A single arginine carried the only charged side chain in this target site, a patch otherwise made of threonines, glycines and other small or aliphatic residues. The target was an autotransporter-associated beta strand repeat-containing protein from Salmonella enterica, and the starting design was a 68-residue minibinder. Nothing here was measured in the lab: every structure and binding outcome was a computational prediction.

Target sequence: MLELNTGGDFTNAISGSGHVVKSGDKKPTVSGTNSYTGGTTISGGTLVATNVEALGSGDVTDNAVLELNTGGDFTNAISGSGQVVKSRDKTLTLSGANSYTGGTTTSGGTLVARNVEALGTGA

Starting binder: EKKYRYLEVEFSATDGGKILNVRKFRIENIPEDADEEAVTKKAMRAAAAHFSPRKKKGYRARYRFFKQ

Backbone model:
Amino acid sequence: MLELNTGGDFTNAISGSGHVVKSGDKKPTVSGTNSYTGGTTISGGTLVATNVEALGSGDVTDNAVLELNTGGDFTNAISGSGQVVKSRDKTLTLSGANSYTGGTTTSGGTLVARNVEALGTGA
Amino acid sequence: EKKYRYLEVEFSATDGGKILNVRKFRIENIPEDADEEAVTKKAMRAAAAHFSPRKKKGYRARYRFFKQ
């Protein structure tokens, strides 16, 4: 398990079968292409991903704010009570089977849902 | 053989008829026989809270289905 509870850029590659937890009220950025399979839990603050592969291949439990500051195709399934923010002036596609209830905010570019199931349940 | 459409939704904040800002939202892979009203309602709910920083001025939502 890796816990992200500080701000700043996390540019090192994260791999393996572990689980990543974002906690606390800070707004760290995860960049680069990561390959961990254990999934991500966001329990407080904001986690910023600047790459569609920044959260590996596991599911995302978003109970706070997931900010996707990137274009491309984000395929992880997103659940939880939190919100998703799209902030990059590029086209971002959500193609996971999503169930998050906090809604989606778009501040730049075009947001694409690959199908109706990618819209989540709260929005 | 299935045929699909996509829905493009454009949200604009307005002030006296003037367009202030625009947000775009697209849903792909909608079966051609899908209920358009139901899909449109879901799309509007998905974006409703997020497109107008000046809500007291008004807004405009426009949408159109396209063949894939």
């Amino acid at each position: 398990m890796l816990e992200l509870n500080t701000g700043g850029d996390f540019t090192n590659a994260i791999s393996g079968s572990g689980h990543v937890v974002k906690s606390g009220d800070k707004k760290p950025t995860v960049s680069g292409t990561n390959s961990y399979t254990g999934g991500t839990t966001i329990s407080g603050g904001t986690l910023v991903a600047t790459n569609v592969e920044a959260l590996g291949s596991g599911d995302v439990t978003d109970n706070a704010v997931l900010e996707l500051n990137t274009g491309g195709d984000f395929t992880n399934a997103i659940s939880g009570s939190g919100q998703v923010v799209k902030s990059r002036d590029k086209t971002l596609t959500l193609s996971g089977a999503n169930s998050y209830t906090g809604g989606t905010t778009t501040s730049g570019g075009t947001l694409v849902a690959r199908n109706v199931e990618a819209l989540g349940t709260g929005a | 053989e299935k045929k699909y459409r996509y829905l493009e939704v454009e949200f604009s904040a307005t002030d006296g008829g003037k367009i202030l800002n625009v947000r775009k939202f697209r849903i792909e892979n909608i079966p051609e026989d899908a209920d358009e009203e139901a899909v449109t309602k879901k799309a509007m709910r998905a974006a409703a809270a997020h497109f107008s920083p000046r809500k007291k001025k008004g807004y405009r939502a426009r949408y159109r289905f396209f063949k894939q």

In the starting complex, the binder's second strand ran alongside a target strand, forming backbone hydrogen bonds with the target's Leu111 and Ala113. The binder's helix rested against the target's Val116 and Leu119. A script chose the mutations, and each variant was built on and compared with the current lead, the best design up to that point.

## Variant 1: R23K/A46E

The binder's Arg23, on the second strand, hydrogen-bonded to the backbone of target Thr106 and lay against Thr106 and Ser107. Its Ala46, in the helix, touched target Leu119. With R23K/A46E, the design came out behind in the prediction and was dropped.

The binder could not be placed reliably on the target, so there were no new contacts to read. A carboxylate beside a leucine may have been costly, and lysine may have been a poor substitute for arginine, but the two effects could not be separated.

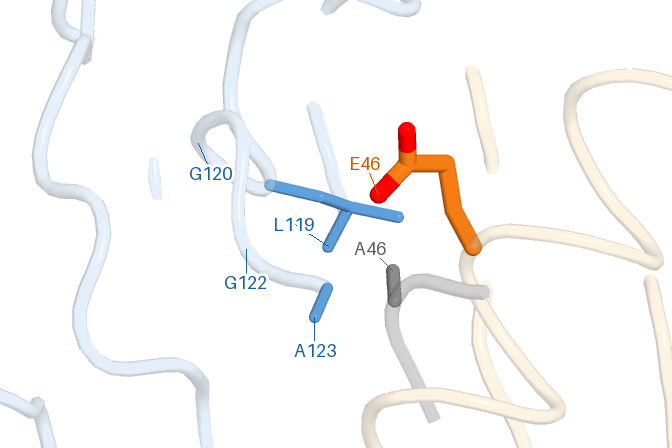
A46E, with the old side chain in gray, the new one in orange, and target Leu119, Gly120, Gly122 and Ala123 in blue. The close-ups each come from a single predicted structure, whose polar contacts are dashed; a bond that most other predictions lack is treated as absent in the text.

## Variant 2: R45Y/H50E

Arg45 in the binder's helix touched target Ala123, while His50 in the following loop contacted target Thr104 and Thr105 and hydrogen-bonded to the Thr104 backbone. R45Y/H50E was about as likely to bind as the start, by the model, and was not kept.

Tyr45 made no lasting contact, and Glu50 touched only Thr105. Binder Lys42 gained a hydrogen bond to the backbone of target Gly120, while binder Phe25 lost touch with target Ala113. Either the lost contacts mattered little or the gain offset them.

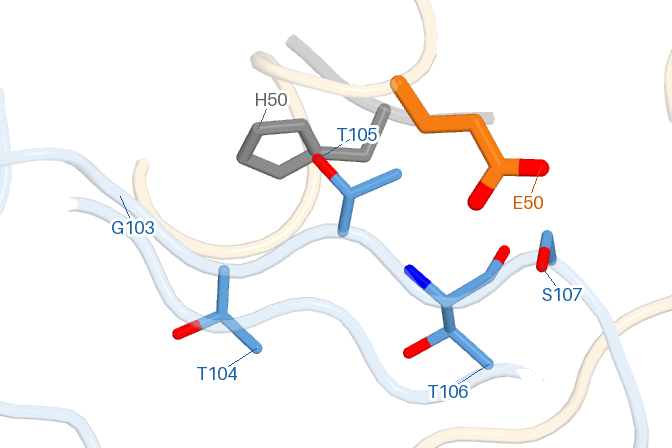
H50E beside the target stretch from Gly103 to Ser107.

## Variant 3: R23N/R60K

R23N/R60K changed the binder arginine that reached target Thr106 and Ser107, along with Arg60, a third-strand residue with no regular target contact. By the model, this variant was less likely to bind, and the start remained the current lead.

Again, no dependable arrangement of the complex emerged. Position 23 was the likelier cause, since asparagine is much shorter than arginine and R60K was a conservative swap, but neither was tested alone.

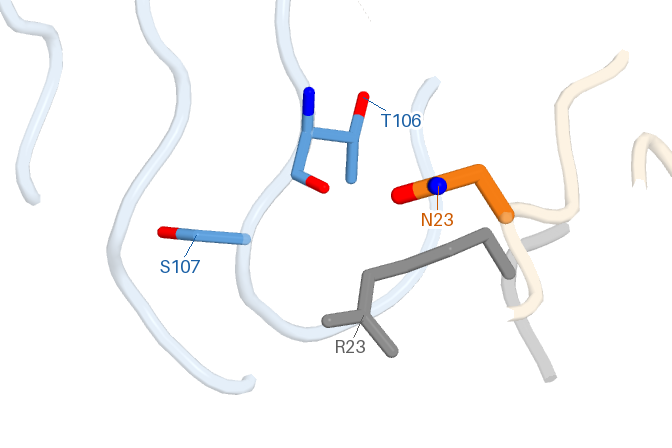
R23N with target Thr106 and Ser107.

## Variant 4: R26I

The binder's Arg26 sat in the paired strand, its backbone bonded to target Leu111 and Ala113 and its side chain against Val112. R26I came out ahead in the prediction and became the current lead.

Ile26 kept all of those interactions and also touched target Thr110. Isoleucine branches at its beta carbon, a shape that favors strands, and it probably fitted the neighboring threonine and valine better than a flexible, charged side chain had.

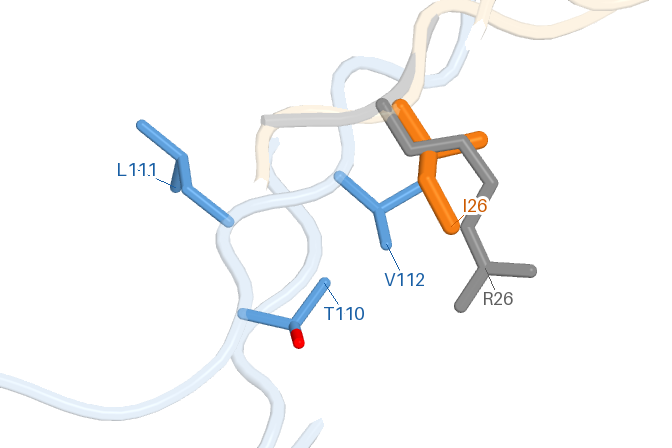
R26I across from target Thr110, Leu111 and Val112.

## Variant 5: A47F

Ala47, in the binder's helix, had no consistent contact with the target. With A47F the design was more likely to bind, by the model, and the mutation was carried forward.

The new ring reached target Thr104, Leu111 and Leu119, and binder Ala46 gained a backbone hydrogen bond with Thr104. Phenylalanine plausibly covered a hydrophobic patch that alanine's methyl group was too small to reach.

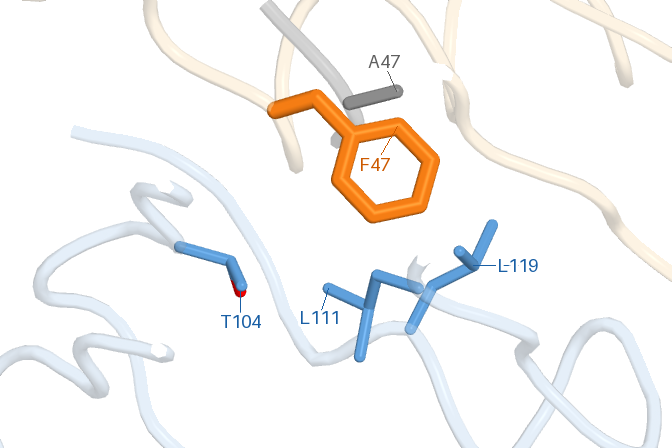
A47F with target Thr104, Leu111 and Leu119.

## Variant 6: F25I

In the current lead, Phe25 on the binder's second strand leaned on target Thr106 and Leu111. The prediction put F25I ahead, and it joined R26I and A47F.

Ile25 touched only Thr106, but its surroundings shifted. Binder Lys24 gained a backbone hydrogen bond with target Gly109, and binder Lys42 bonded to the backbone of target Gly120. Binder Phe47 traded target Thr104 for Thr106, while binder Ala46 lost its links to Thr104 and Leu119. A smaller, strand-favoring residue may have eased crowding near Phe47 and let the strand pairing extend.

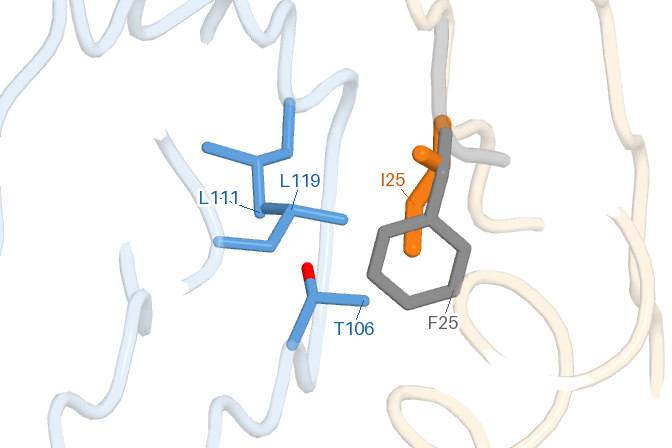
F25I with target Thr106, Leu111 and Leu119.

## Variant 7: R23P

The binder's Arg23 now lay along target Thr106, Ser107 and Gly108, still hydrogen-bonded to the Thr106 backbone. R23P came out behind in the prediction and was discarded.

Pro23 touched the same residues but lost the hydrogen bond. Proline has no donor to offer and restricts the backbone in a way that strands tolerate poorly, so either property could have contributed.

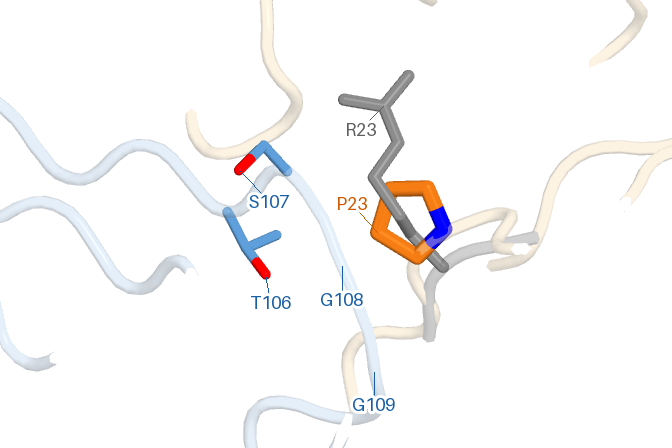
R23P beside target Thr106, Ser107, Gly108 and Gly109.

## Variant 8: R23D/N29E

R23D/N29E placed an acid near each end of the binder's paired segment. Arg23 had covered target Thr106 through Gly108, and the loop residue Asn29 had hydrogen-bonded to the backbone of target Arg114. The model rated the variant less likely to bind, so neither mutation was kept.

Asp23 touched Gly108 and bonded to the Gly109 backbone, leaving Thr106 and Ser107. Glu29 only grazed target Arg114 and Asn115, although binder Ala46 picked up a contact with target Thr104. Each mutation gave up an original hydrogen bond, and either loss might have mattered.

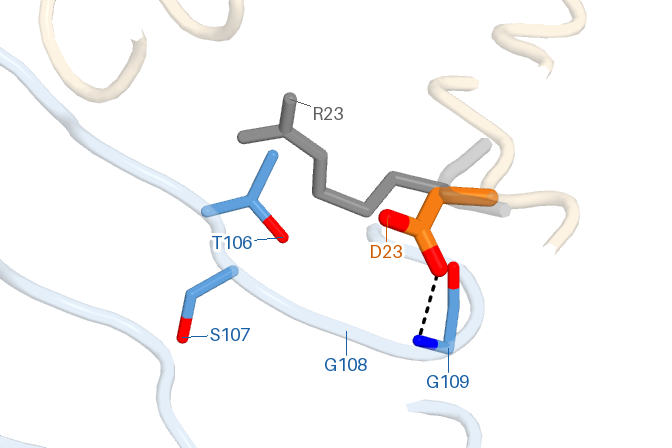
R23D beside target residues Thr106 to Gly109.

## Variant 9: R23Y

R23Y put an aromatic ring where the binder's arginine met target Thr106, Ser107 and Gly108. It came out about level in the prediction, and the current lead kept Arg23.

Tyr23 rested on Ser107 and Gly108 without bonding to Thr106. That hydrogen bond therefore seemed dispensable, perhaps because a broad ring lying over the target loop could compensate.

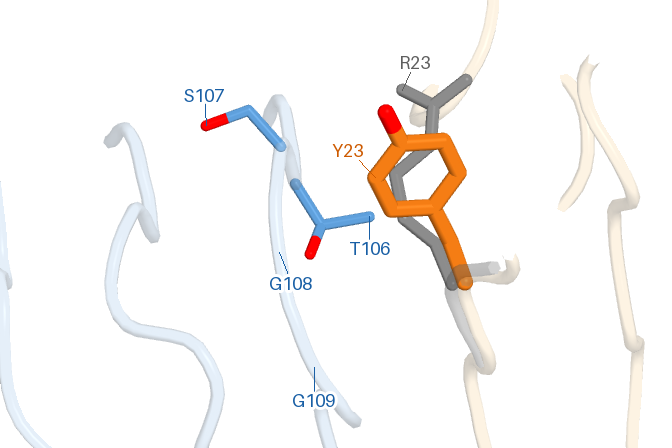
R23Y with target Thr106, Ser107, Gly108 and Gly109.

## Variant 10: E28D

Glu28, in the loop after the binder's second strand, formed a salt bridge with Arg114, the site's lone arginine. It also pressed against target Val112 and Arg114 and shared a backbone hydrogen bond with Ala113. E28D was less likely to bind, by the model, and was set aside.

Asp28 kept the backbone bond and still touched Arg114, but lost the salt bridge and the Val112 contact. With the charge unchanged, shorter reach was the probable cause.

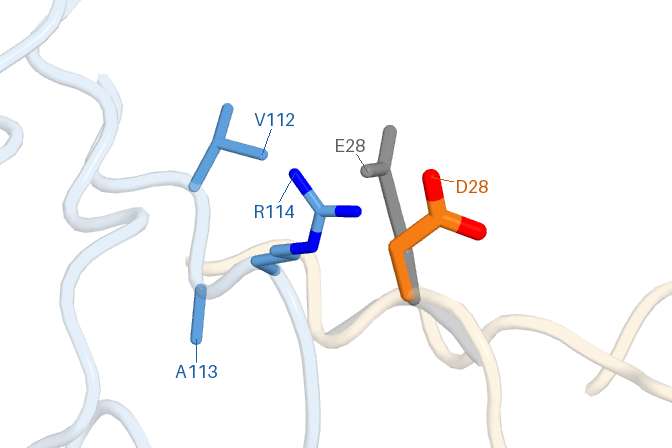
E28D with target Val112, Ala113 and Arg114.

## Variant 11: E28K/T40V

E28K/T40V reversed the charge of the binder glutamate that paired with target Arg114 and also changed Thr40, a helix residue with no stable target contact. The pair came out ahead in the prediction, and both entered the current lead.

Lys28 lost the salt bridge but kept the contacts with target Val112 and Arg114 and the backbone bond with Ala113. Val40 stayed out of the interface. Read alongside E28D, this suggested that a side chain long enough to lie across Val112 mattered more than a negative charge. The gain itself could have come from either mutation.

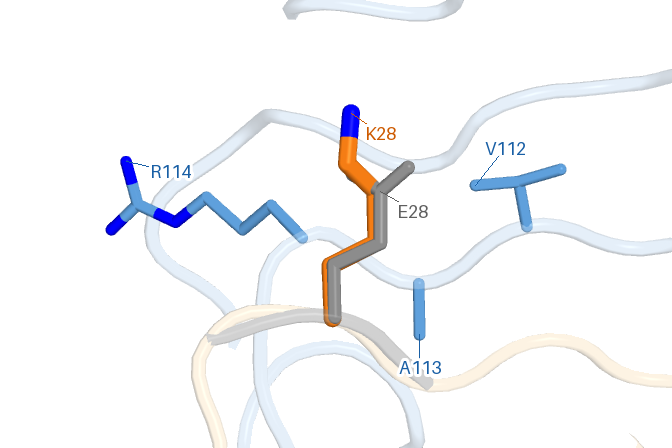
E28K with target Val112, Ala113 and Arg114.

## Variant 12: I25L/N29L

The binder's Ile25 touched target Thr106, and its Asn29 bonded to the backbone of target Arg114. I25L/N29L fell behind in the prediction and was not adopted.

Leu25 contacted target Leu111 and Leu119 instead of Thr106, while Leu29 merely brushed Arg114 and Asn115. A leucine side chain cannot replace asparagine's hydrogen bond, and it favors strands less than isoleucine does. Either could have explained the result.

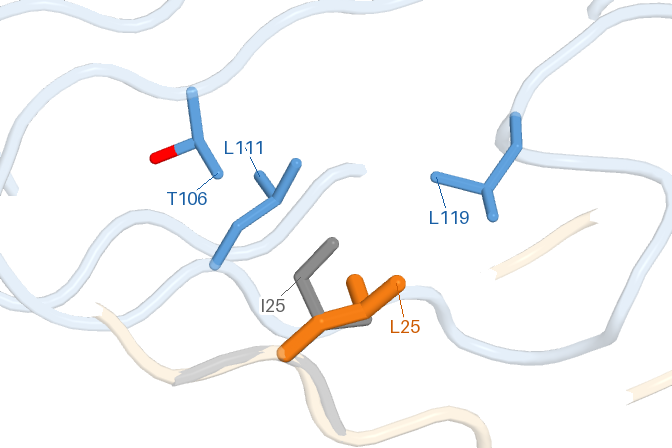
I25L with target Thr106, Leu111 and Leu119.

## Variant 13: K24R

Lys24 on the binder's second strand made backbone hydrogen bonds with target Gly109 and Leu111 and touched Thr110. By the model, K24R left the likelihood of binding about unchanged, so lysine stayed.

Arg24 made the same contacts. This position seemed to work mostly through its backbone, which the swap preserved.

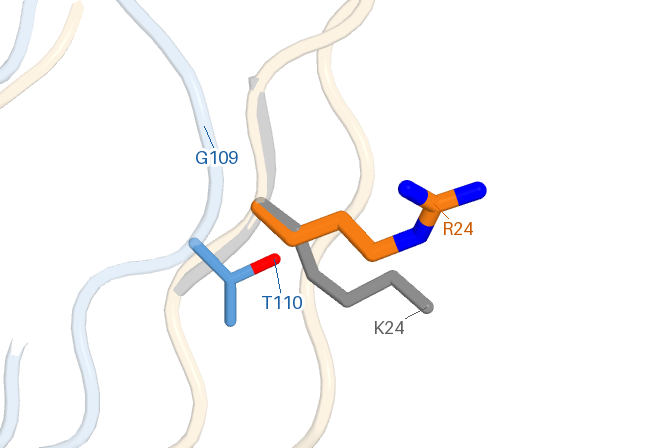
K24R with target Gly109 and Thr110.

## Variant 14: S12I/A48G

Ser12, on the binder's first strand, had no persistent target contact, and Ala48 in its helix only skimmed target Thr105. S12I/A48G was more likely to bind, by the model, and became the current lead.

Neither new residue settled against the target, so the contacts did not explain the gain. Isoleucine might have steadied the binder's sheet, or glycine might have let the end of the helix adjust.

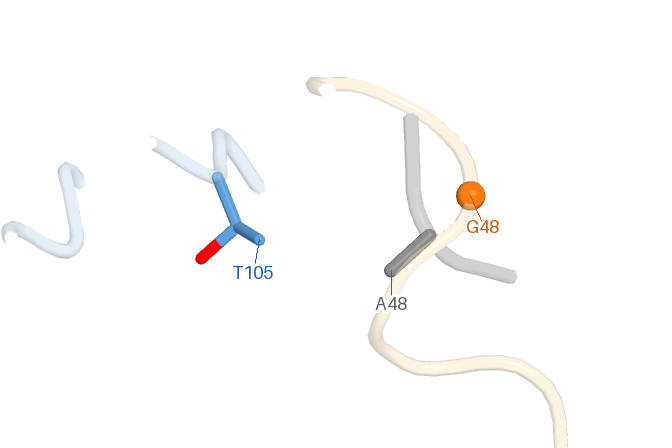
A48G near target Thr105.

## Variant 15: K3Y

Lys3 lay in a loop near the binder's N-terminus, away from the target. K3Y finished roughly even in the prediction and was not retained. Tyr3 did not engage the target either, which probably explained the lack of effect.

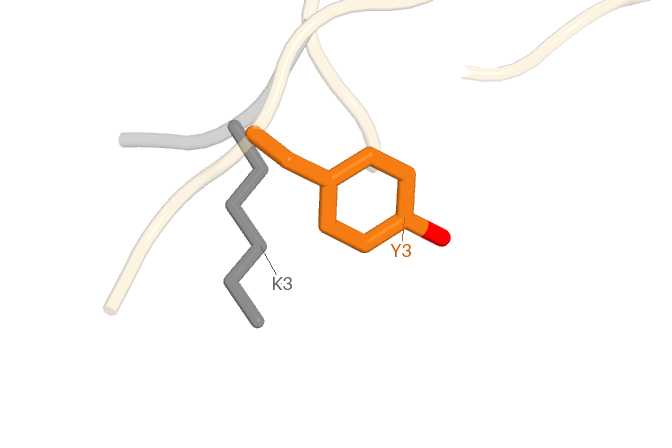
K3Y, with no target residue near enough to be drawn.

## Variant 16: K24R

K24R was tried again on the updated lead, replacing the binder lysine that paired with target Gly109 and Leu111 and touched Thr110. Once more it came out about level in the prediction and was left out. Arginine reproduced those contacts, supporting the idea that either long, basic side chain would serve.

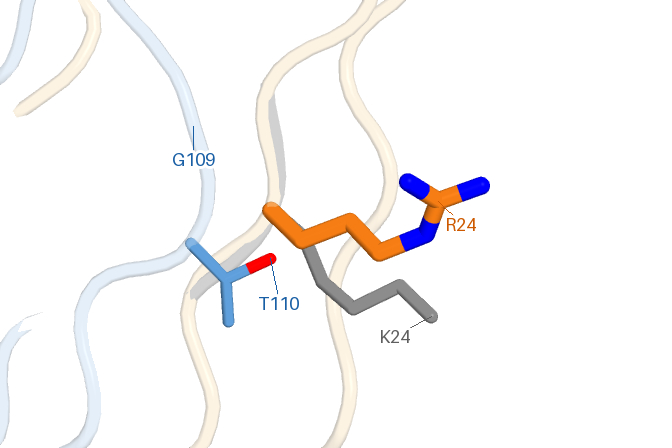
K24R beside target Gly109 and Thr110.

## Variant 17: R23T

In the current lead, binder Arg23 bonded to the backbone of target Thr106 and lay against Ser107 and Gly108. R23T was less likely to bind, by the model, and arginine stayed.

Thr23 touched only Gly108. In the binder's helix, Ala46 gained a contact with target Thr104 and Gly48 a backbone bond with Thr106, while Phe47 lost its Thr106 contact. Threonine suits strands, but it was probably too short to cover this loop as arginine or tyrosine had.

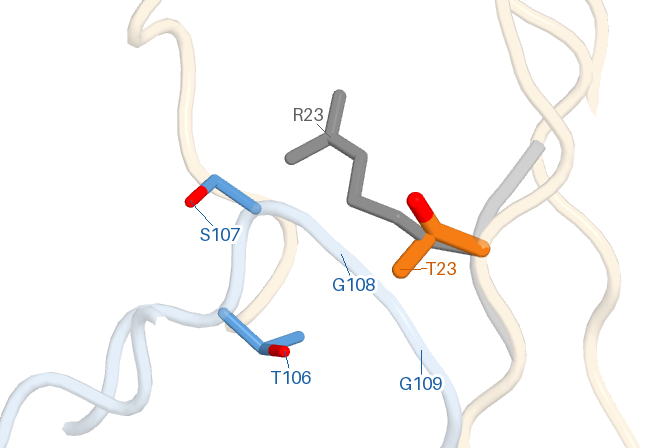
R23T beside target residues Thr106 to Gly109.

## The final design

The best design was variant 14, carrying S12I/F25I/R26I/E28K/T40V/A47F/A48G. It came out far ahead of the start in the prediction, and its interface was modelled with confidence.

Final binder: EKKYRYLEVEFIATDGGKILNVRKIIIKNIPEDADEEAVVKKAMRAFGAHFSPRKKKGYRARYRFFKQ

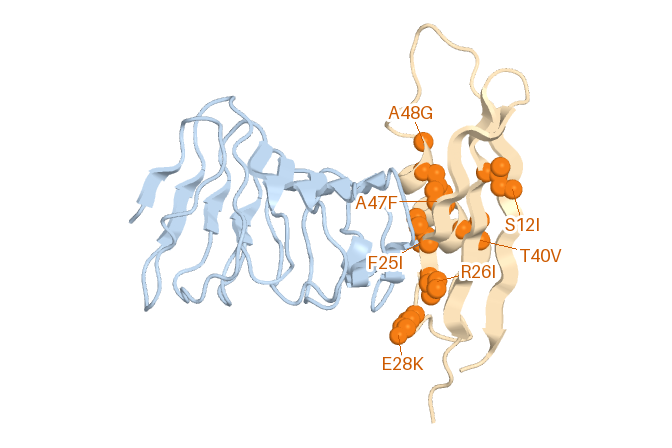
The whole final complex, with the target in pale blue, the binder in pale orange and the side chains that differ from the start as orange spheres.

## What this target wanted from a binder

The predictions favored a binder whose positions 24, 26 and 28 paired through the backbone with target Gly109, Leu111 and Ala113. Isoleucine was preferred at binder positions 25 and 26, each supported by a single mutation, while lysine and arginine served equally at 24. Position 23 appeared to need a large side chain, arginine or tyrosine, over target Ser107 and Gly108. Position 28 appeared to need enough length to reach target Val112, with the salt bridge to Arg114 optional.

On the binder's helix, the model favored phenylalanine over alanine at 47. That ring first reached the target's leucines, though in the final complex its steady partner was Thr106. The binder's Ile27, Val39 and Lys42 together covered target Val116 and Leu119, but were never varied.

The clearest things to avoid, by the model, were proline or threonine at binder position 23 and aspartate at 28. Lysine, asparagine or aspartate at 23, glutamate at 46, leucine at 25 and replacements for Asn29 also warranted caution, although each fell behind only alongside another mutation.